How does a small protein grip a surface where greasy and charged groups lie side by side? That was the problem posed by a thioredoxin-like fold from Negativicutes. Its largely helical site mixed alanine, valine, proline and glycine with polar side chains, and covering a polar group costs energy unless something replaces its water.

The target sequence, possibly one domain of a larger protein: MKPLTLEICEGTSCHLLGSQDLLEAVAALPPDQRERIELREVSCLKSCHQGPSVRINGTVLPDMTPGRLVAVIHDYLSER

The starting minibinder, 76 residues long: PSKREEMIELFDESVMILHLLAKSGLSKKEIKKIIDRIYKILEKMMEELESEDDKHFAESIFNFIKMKAKKVLENN

Every structure and binding effect here was inferred by computation, not observed. The binder faced the target with its first and third helices. Each candidate was compared with the parent sequence, meaning the best design up to that point.

## Candidate 1: position 68

Changing lysine 68 to glutamate, in the binder's third helix, lowered predicted affinity. The lysine had formed salt bridges with the target's Asp21 and Glu24, and the variant had no reliably modelled complex. An acid facing acids probably turned attraction into repulsion, and Lys68 stayed.

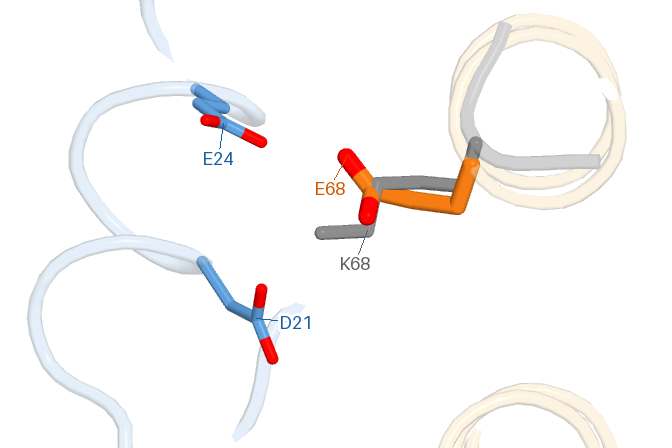
Lysine 68 to glutamate, with the old side chain gray, the new one orange, and target residues Asp21 and Glu24 blue. Dashes in these pictures mark polar contacts in a single prediction; the description keeps to bonds found in a majority of the models.

## Candidate 2: position 57

Phenylalanine 57 to methionine, in the same helix, was expected to help and entered the parent sequence. The ring had rested against the target's Val70, Ala71 and His74, whereas methionine touched only Ala71 and His74. A flexible chain may have fitted more comfortably, though the contacts alone did not explain the gain.

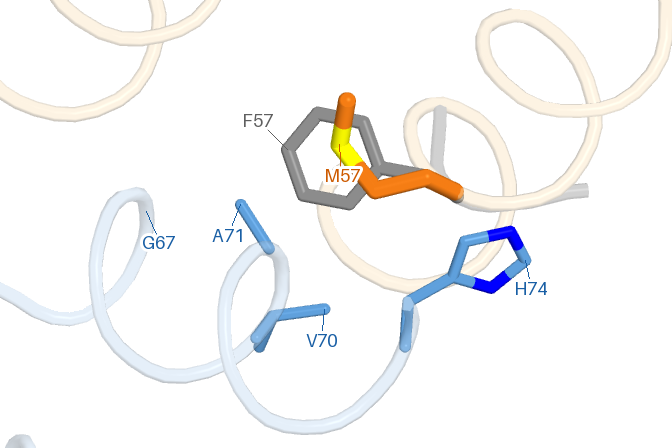
Phenylalanine 57 to methionine, beside target Val70, Ala71 and His74.

## Candidate 3: positions 53 and 64

Two third-helix substitutions, aspartate 53 to methionine and phenylalanine 64 to arginine, made binding far less likely, by the model. Asp53 had made a backbone hydrogen bond to the target's His74, while Phe64 had covered its Glu24, Ala25, Ala28 and Pro66. No convincing arrangement remained, and neither substitution was kept. Burying a charge on a largely nonpolar patch was a plausible cause, but the two effects could not be separated.

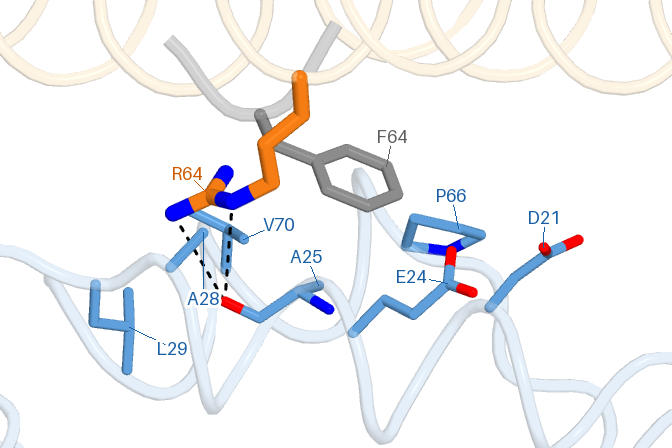
Phenylalanine 64 to arginine, among target Glu24, Ala25, Ala28 and Pro66.

## Candidate 4: positions 57 and 64

Predicted affinity fell with methionine 57 to phenylalanine and phenylalanine 64 to isoleucine, so the parent sequence stood. Phe57 recovered the target's Val70, while Ile64 reached just Ala28 and Val70. The binder's Ile61 lost its contacts as Ile8 and Phe11 gained some, suggesting a shifted fit. Undoing the earlier methionine substitution could itself have explained the decline.

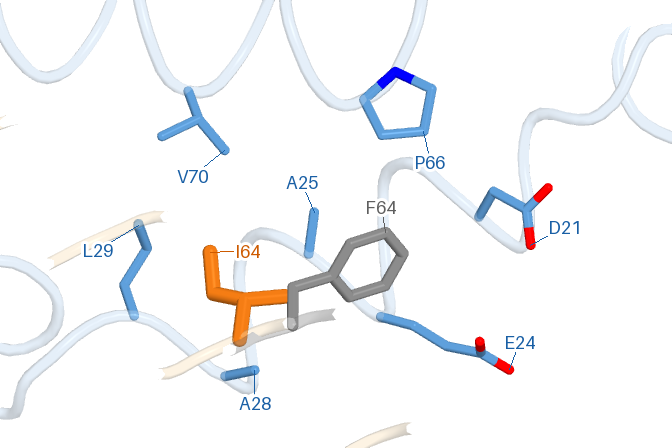
Phenylalanine 64 to isoleucine, near target Ala25, Ala28, Pro66 and Val70.

## Candidate 5: position 8

In the first helix, isoleucine 8 to asparagine was expected to hurt badly. Isoleucine had lain against the target's Gly67 and Arg68; with asparagine, the binder could not be placed with confidence. Glycine leaves room for close approach, and a nonpolar side chain probably filled that space better than an amide. Ile8 remained.

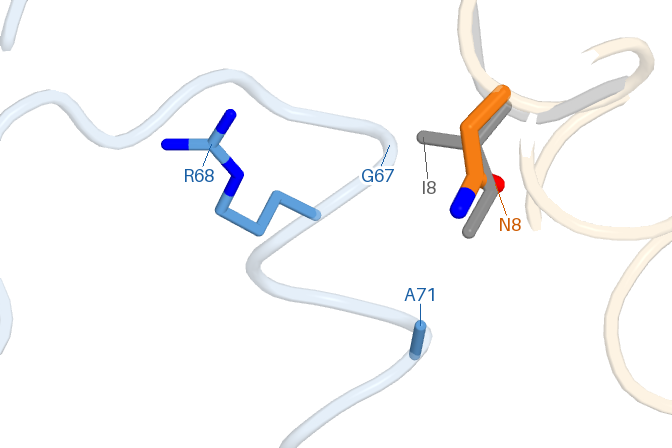
Isoleucine 8 to asparagine, opposite target Gly67, Arg68 and Ala71.

## Candidate 6: position 61

In the third helix, isoleucine 61 to asparagine raised predicted affinity and was carried forward. Asparagine stayed against the target's Val70 but gave up packing against Gly67. Elsewhere, binder Ile8 reached target Ala71, binder Met57 reached Val70, and binder Ser60 replaced Asp53 as a hydrogen-bond partner of target His74. The benefit may have come from this wider resettling.

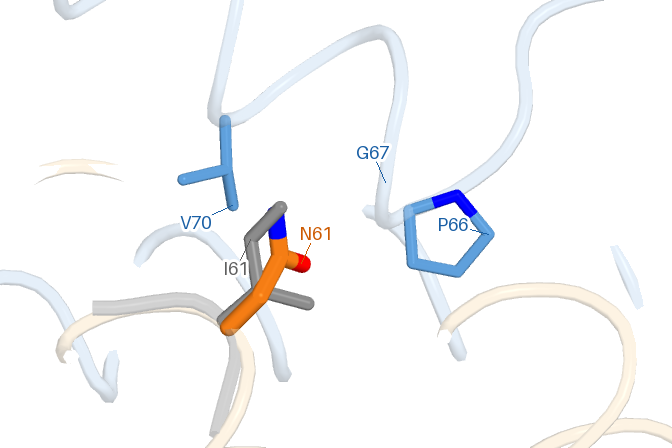
Isoleucine 61 to asparagine, beside target Pro66, Gly67 and Val70.

## Candidate 7: position 61

With asparagine 61 to aspartate, the design was much less likely to bind, by the model. The residue still touched the target's Val70, but binder Met57 lost Val70 and Ser60 lost His74, while Asp53 regained its backbone bond. Aspartate has nearly the same shape, so the likely trouble was its charge or its inability to donate a side-chain hydrogen bond. Asn61 was retained.

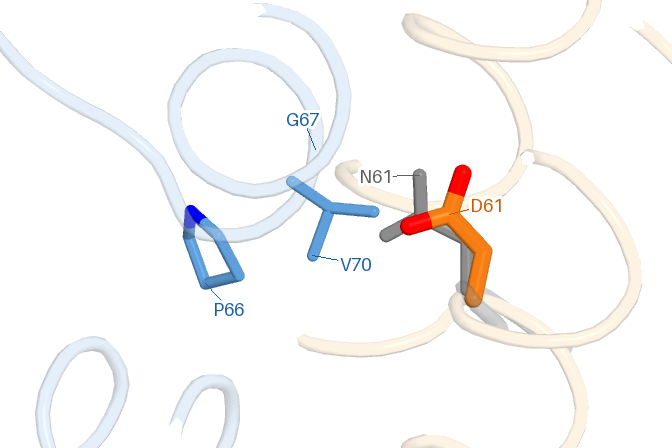
Asparagine 61 to aspartate, beside target Pro66, Gly67 and Val70.

## Candidate 8: position 4

Arginine 4 to proline, early in the first helix, was expected to hurt and was set aside. The salt bridge to the target's Asp75 vanished, and proline found no lasting partner. Target His74 also traded its contacts with binder Ser60 for the Asp53 backbone bond. Losing the charge pair probably mattered, although proline might also have disturbed the helix.

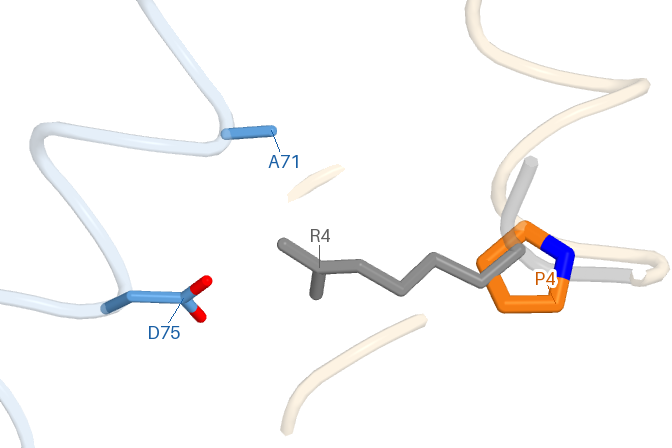
Arginine 4 to proline, near target Ala71 and Asp75.

## Candidate 9: positions 53 and 60

Together, aspartate 53 to asparagine and serine 60 to isoleucine made binding more likely, by the model, and both joined the parent sequence. Asp53 had only grazed the target's Ser78; Asn53 hydrogen-bonded to His74, Asp75 and Ser78 and added a backbone bond to His74. Ile60 exchanged serine's contacts with His74 for nonpolar packing against target Pro30 and Val70, while binder Met57 left Val70. Either substitution, or both, could have supplied the gain.

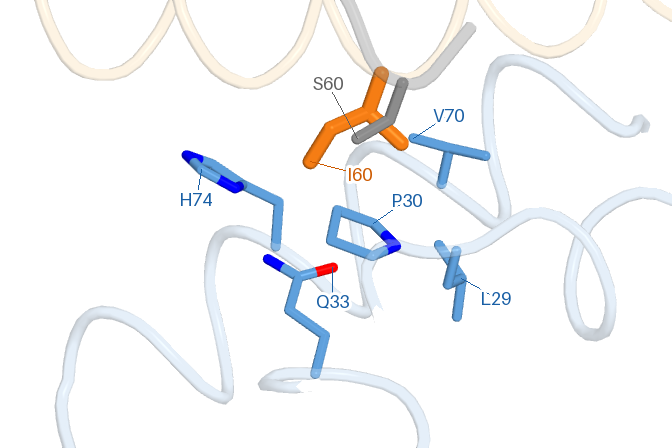
Serine 60 to isoleucine, among target Pro30, Val70 and His74.

## Candidate 10: positions 53 and 56

Pairing asparagine 53 to glutamate with histidine 56 to tyrosine, a helical turn away, reduced predicted affinity. Glu53 lost asparagine's hydrogen bonds and merely brushed the target's His74, while Tyr56 leaned on His74 as histidine had. An acid near target Asp75 may have been unwelcome, though tyrosine could have contributed. Both were dropped.

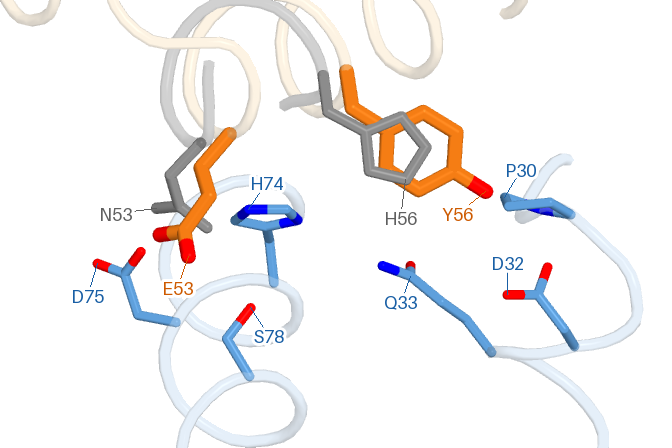
Asparagine 53 to glutamate and histidine 56 to tyrosine, near target His74, Asp75 and Ser78.

## Candidate 11: position 12

Aspartate 12 to lysine, in the first helix, sent predicted affinity sharply down. Aspartate had nestled against the target's Thr65, hydrogen-bonding to it and to the Gly67 backbone. Lysine's side chain cannot accept hydrogen bonds, which may be why no dependable complex emerged. The parent sequence kept Asp12.

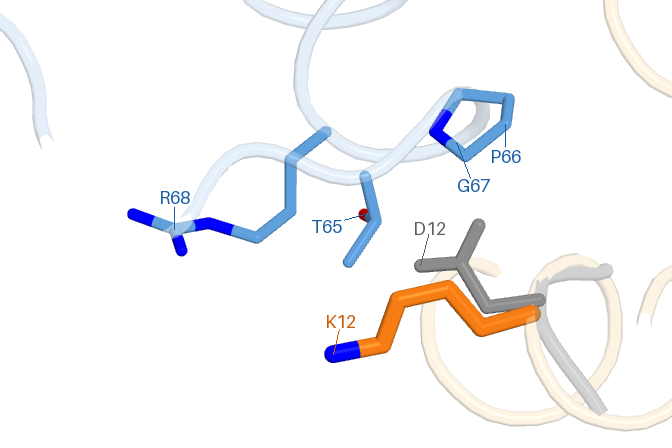
Aspartate 12 to lysine, overlaid on the parent's pose, with target Thr65, Pro66, Gly67 and Arg68.

## Candidate 12: position 60

Changing isoleucine 60 to threonine left the design less likely to bind, by the model. Threonine still met the target's Pro30 and Val70, and binder Met57 regained Val70, so lost partners were not the explanation. Presumably the smaller, more polar side chain covered this greasy patch less well. Ile60 stayed.

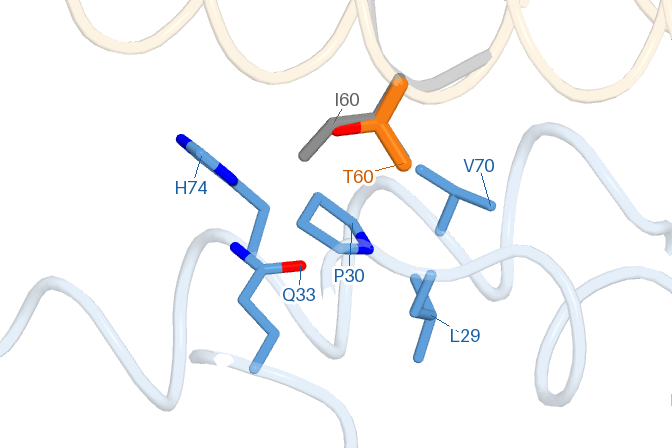
Isoleucine 60 to threonine, among target Pro30, Val70 and His74.

## Candidate 13: position 39

Tyrosine 39 to phenylalanine left predicted affinity about the same and was not adopted. Neither residue, on the binder's second helix, made persistent contact with the target, so the hydroxyl group apparently mattered little to the interface.

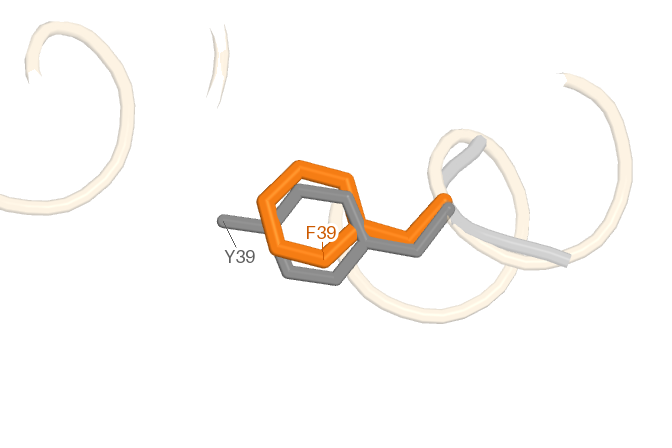
Tyrosine 39 to phenylalanine, with no target residue close enough to show.

## Candidate 14: position 53

Asparagine 53 to glutamine was expected to make little difference, and the parent sequence held. Glutamine kept the hydrogen bond to the target's Asp75 and rested against His74, but lost the bonds to His74 and Ser78. The binder's His56 gained a hydrogen bond to His74, perhaps compensating.

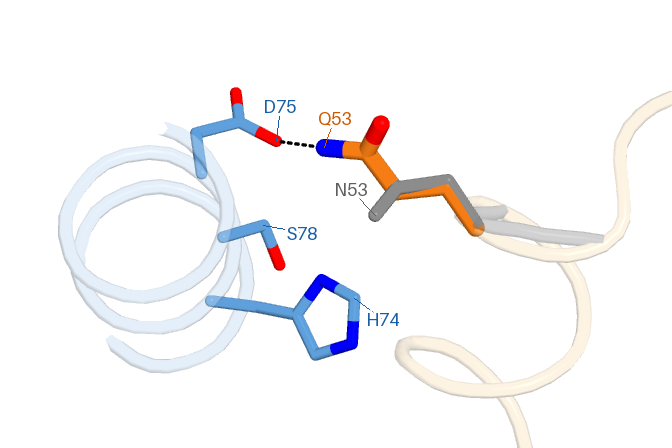
Asparagine 53 to glutamine, beside target His74, Asp75 and Ser78.

## Candidate 15: position 12

Aspartate 12 to isoleucine was expected to hurt greatly and was discarded. Isoleucine offered no replacement for the hydrogen bonds to the target's Thr65 and Gly67, and the binder's placement became uncertain. Taken with lysine, this suggested a need for a hydrogen-bond acceptor, beyond simply avoiding positive charge.

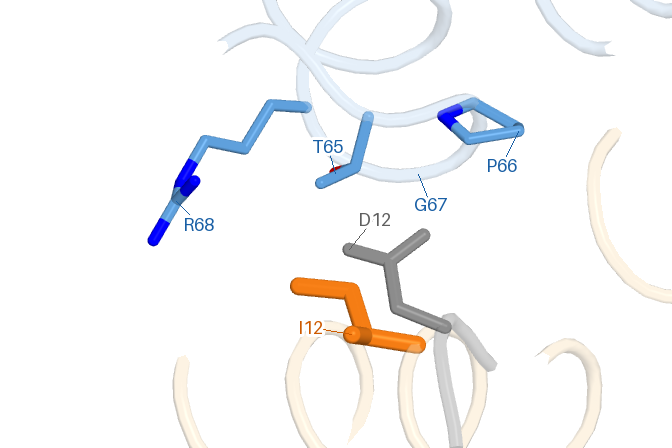
Aspartate 12 to isoleucine, opposite target Thr65, Pro66, Gly67 and Arg68.

## Candidate 16: positions 8 and 67

With isoleucine 8 to histidine and methionine 67 to phenylalanine, predicted affinity fell steeply, and neither was kept. Ile8 had touched the target's Gly67, Arg68 and Ala71, and Met67, in the third helix, had touched its Ala28. The variant gave no trustworthy complex. Asparagine's earlier result cast suspicion on position 8, but either new ring could have fitted poorly.

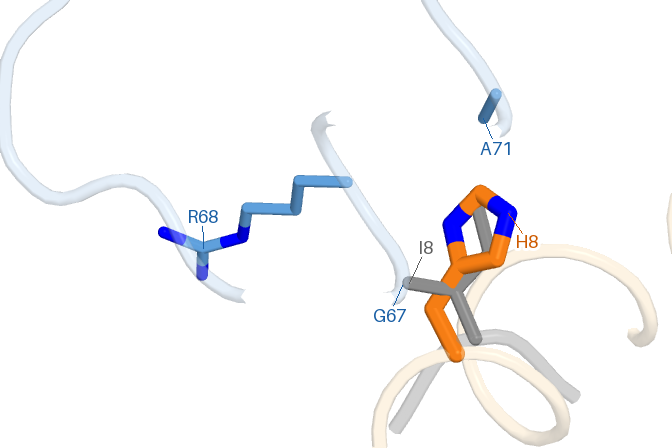
Isoleucine 8 to histidine, opposite target Gly67, Arg68 and Ala71.

## What the predictions favored

The best design overall was candidate 9: PSKREEMIELFDESVMILHLLAKSGLSKKEIKKIIDRIYKILEKMMEELESENDKHMAEINFNFIKMKAKKVLENN

It carried Asn53, Met57, Ile60 and Asn61, all in the third helix. By the model, it was far more likely to bind than the start, and its interface was confidently predicted.

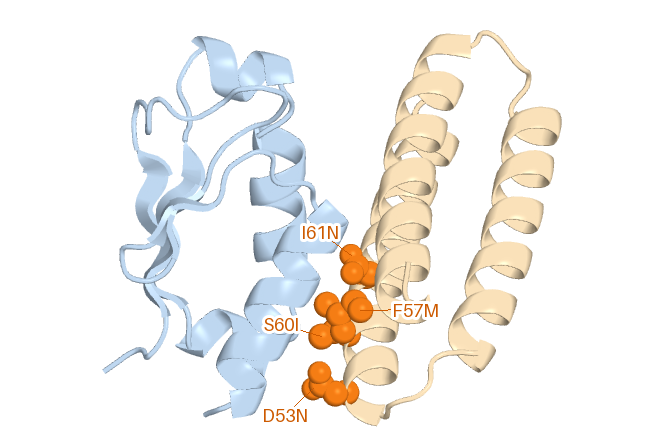
The final complex, with the target pale blue, the binder pale orange, and side chains differing from the start as orange spheres.

On the binder's first helix, the predictions favored a positive Arg4 opposite target Asp75, a nonpolar Ile8 over Gly67, and the short acceptor Asp12 at Thr65 and the Gly67 backbone.

On the third helix, they favored a neutral amide at 53 near target Asp75, flexible methionine at 57, isoleucine at 60 against Pro30 and Val70, and lysine at 68 facing Asp21 and Glu24. Position 61 preferred asparagine, which in the final design also hydrogen-bonded to the target's Gly67 backbone. The binder's Phe64 seemed worth keeping, although it was never changed alone.

The substitutions to avoid, by the model, were acids at binder positions 61 and 68, proline at 4, polar replacements at 8 and 60, and side chains at 12 that could not accept hydrogen bonds.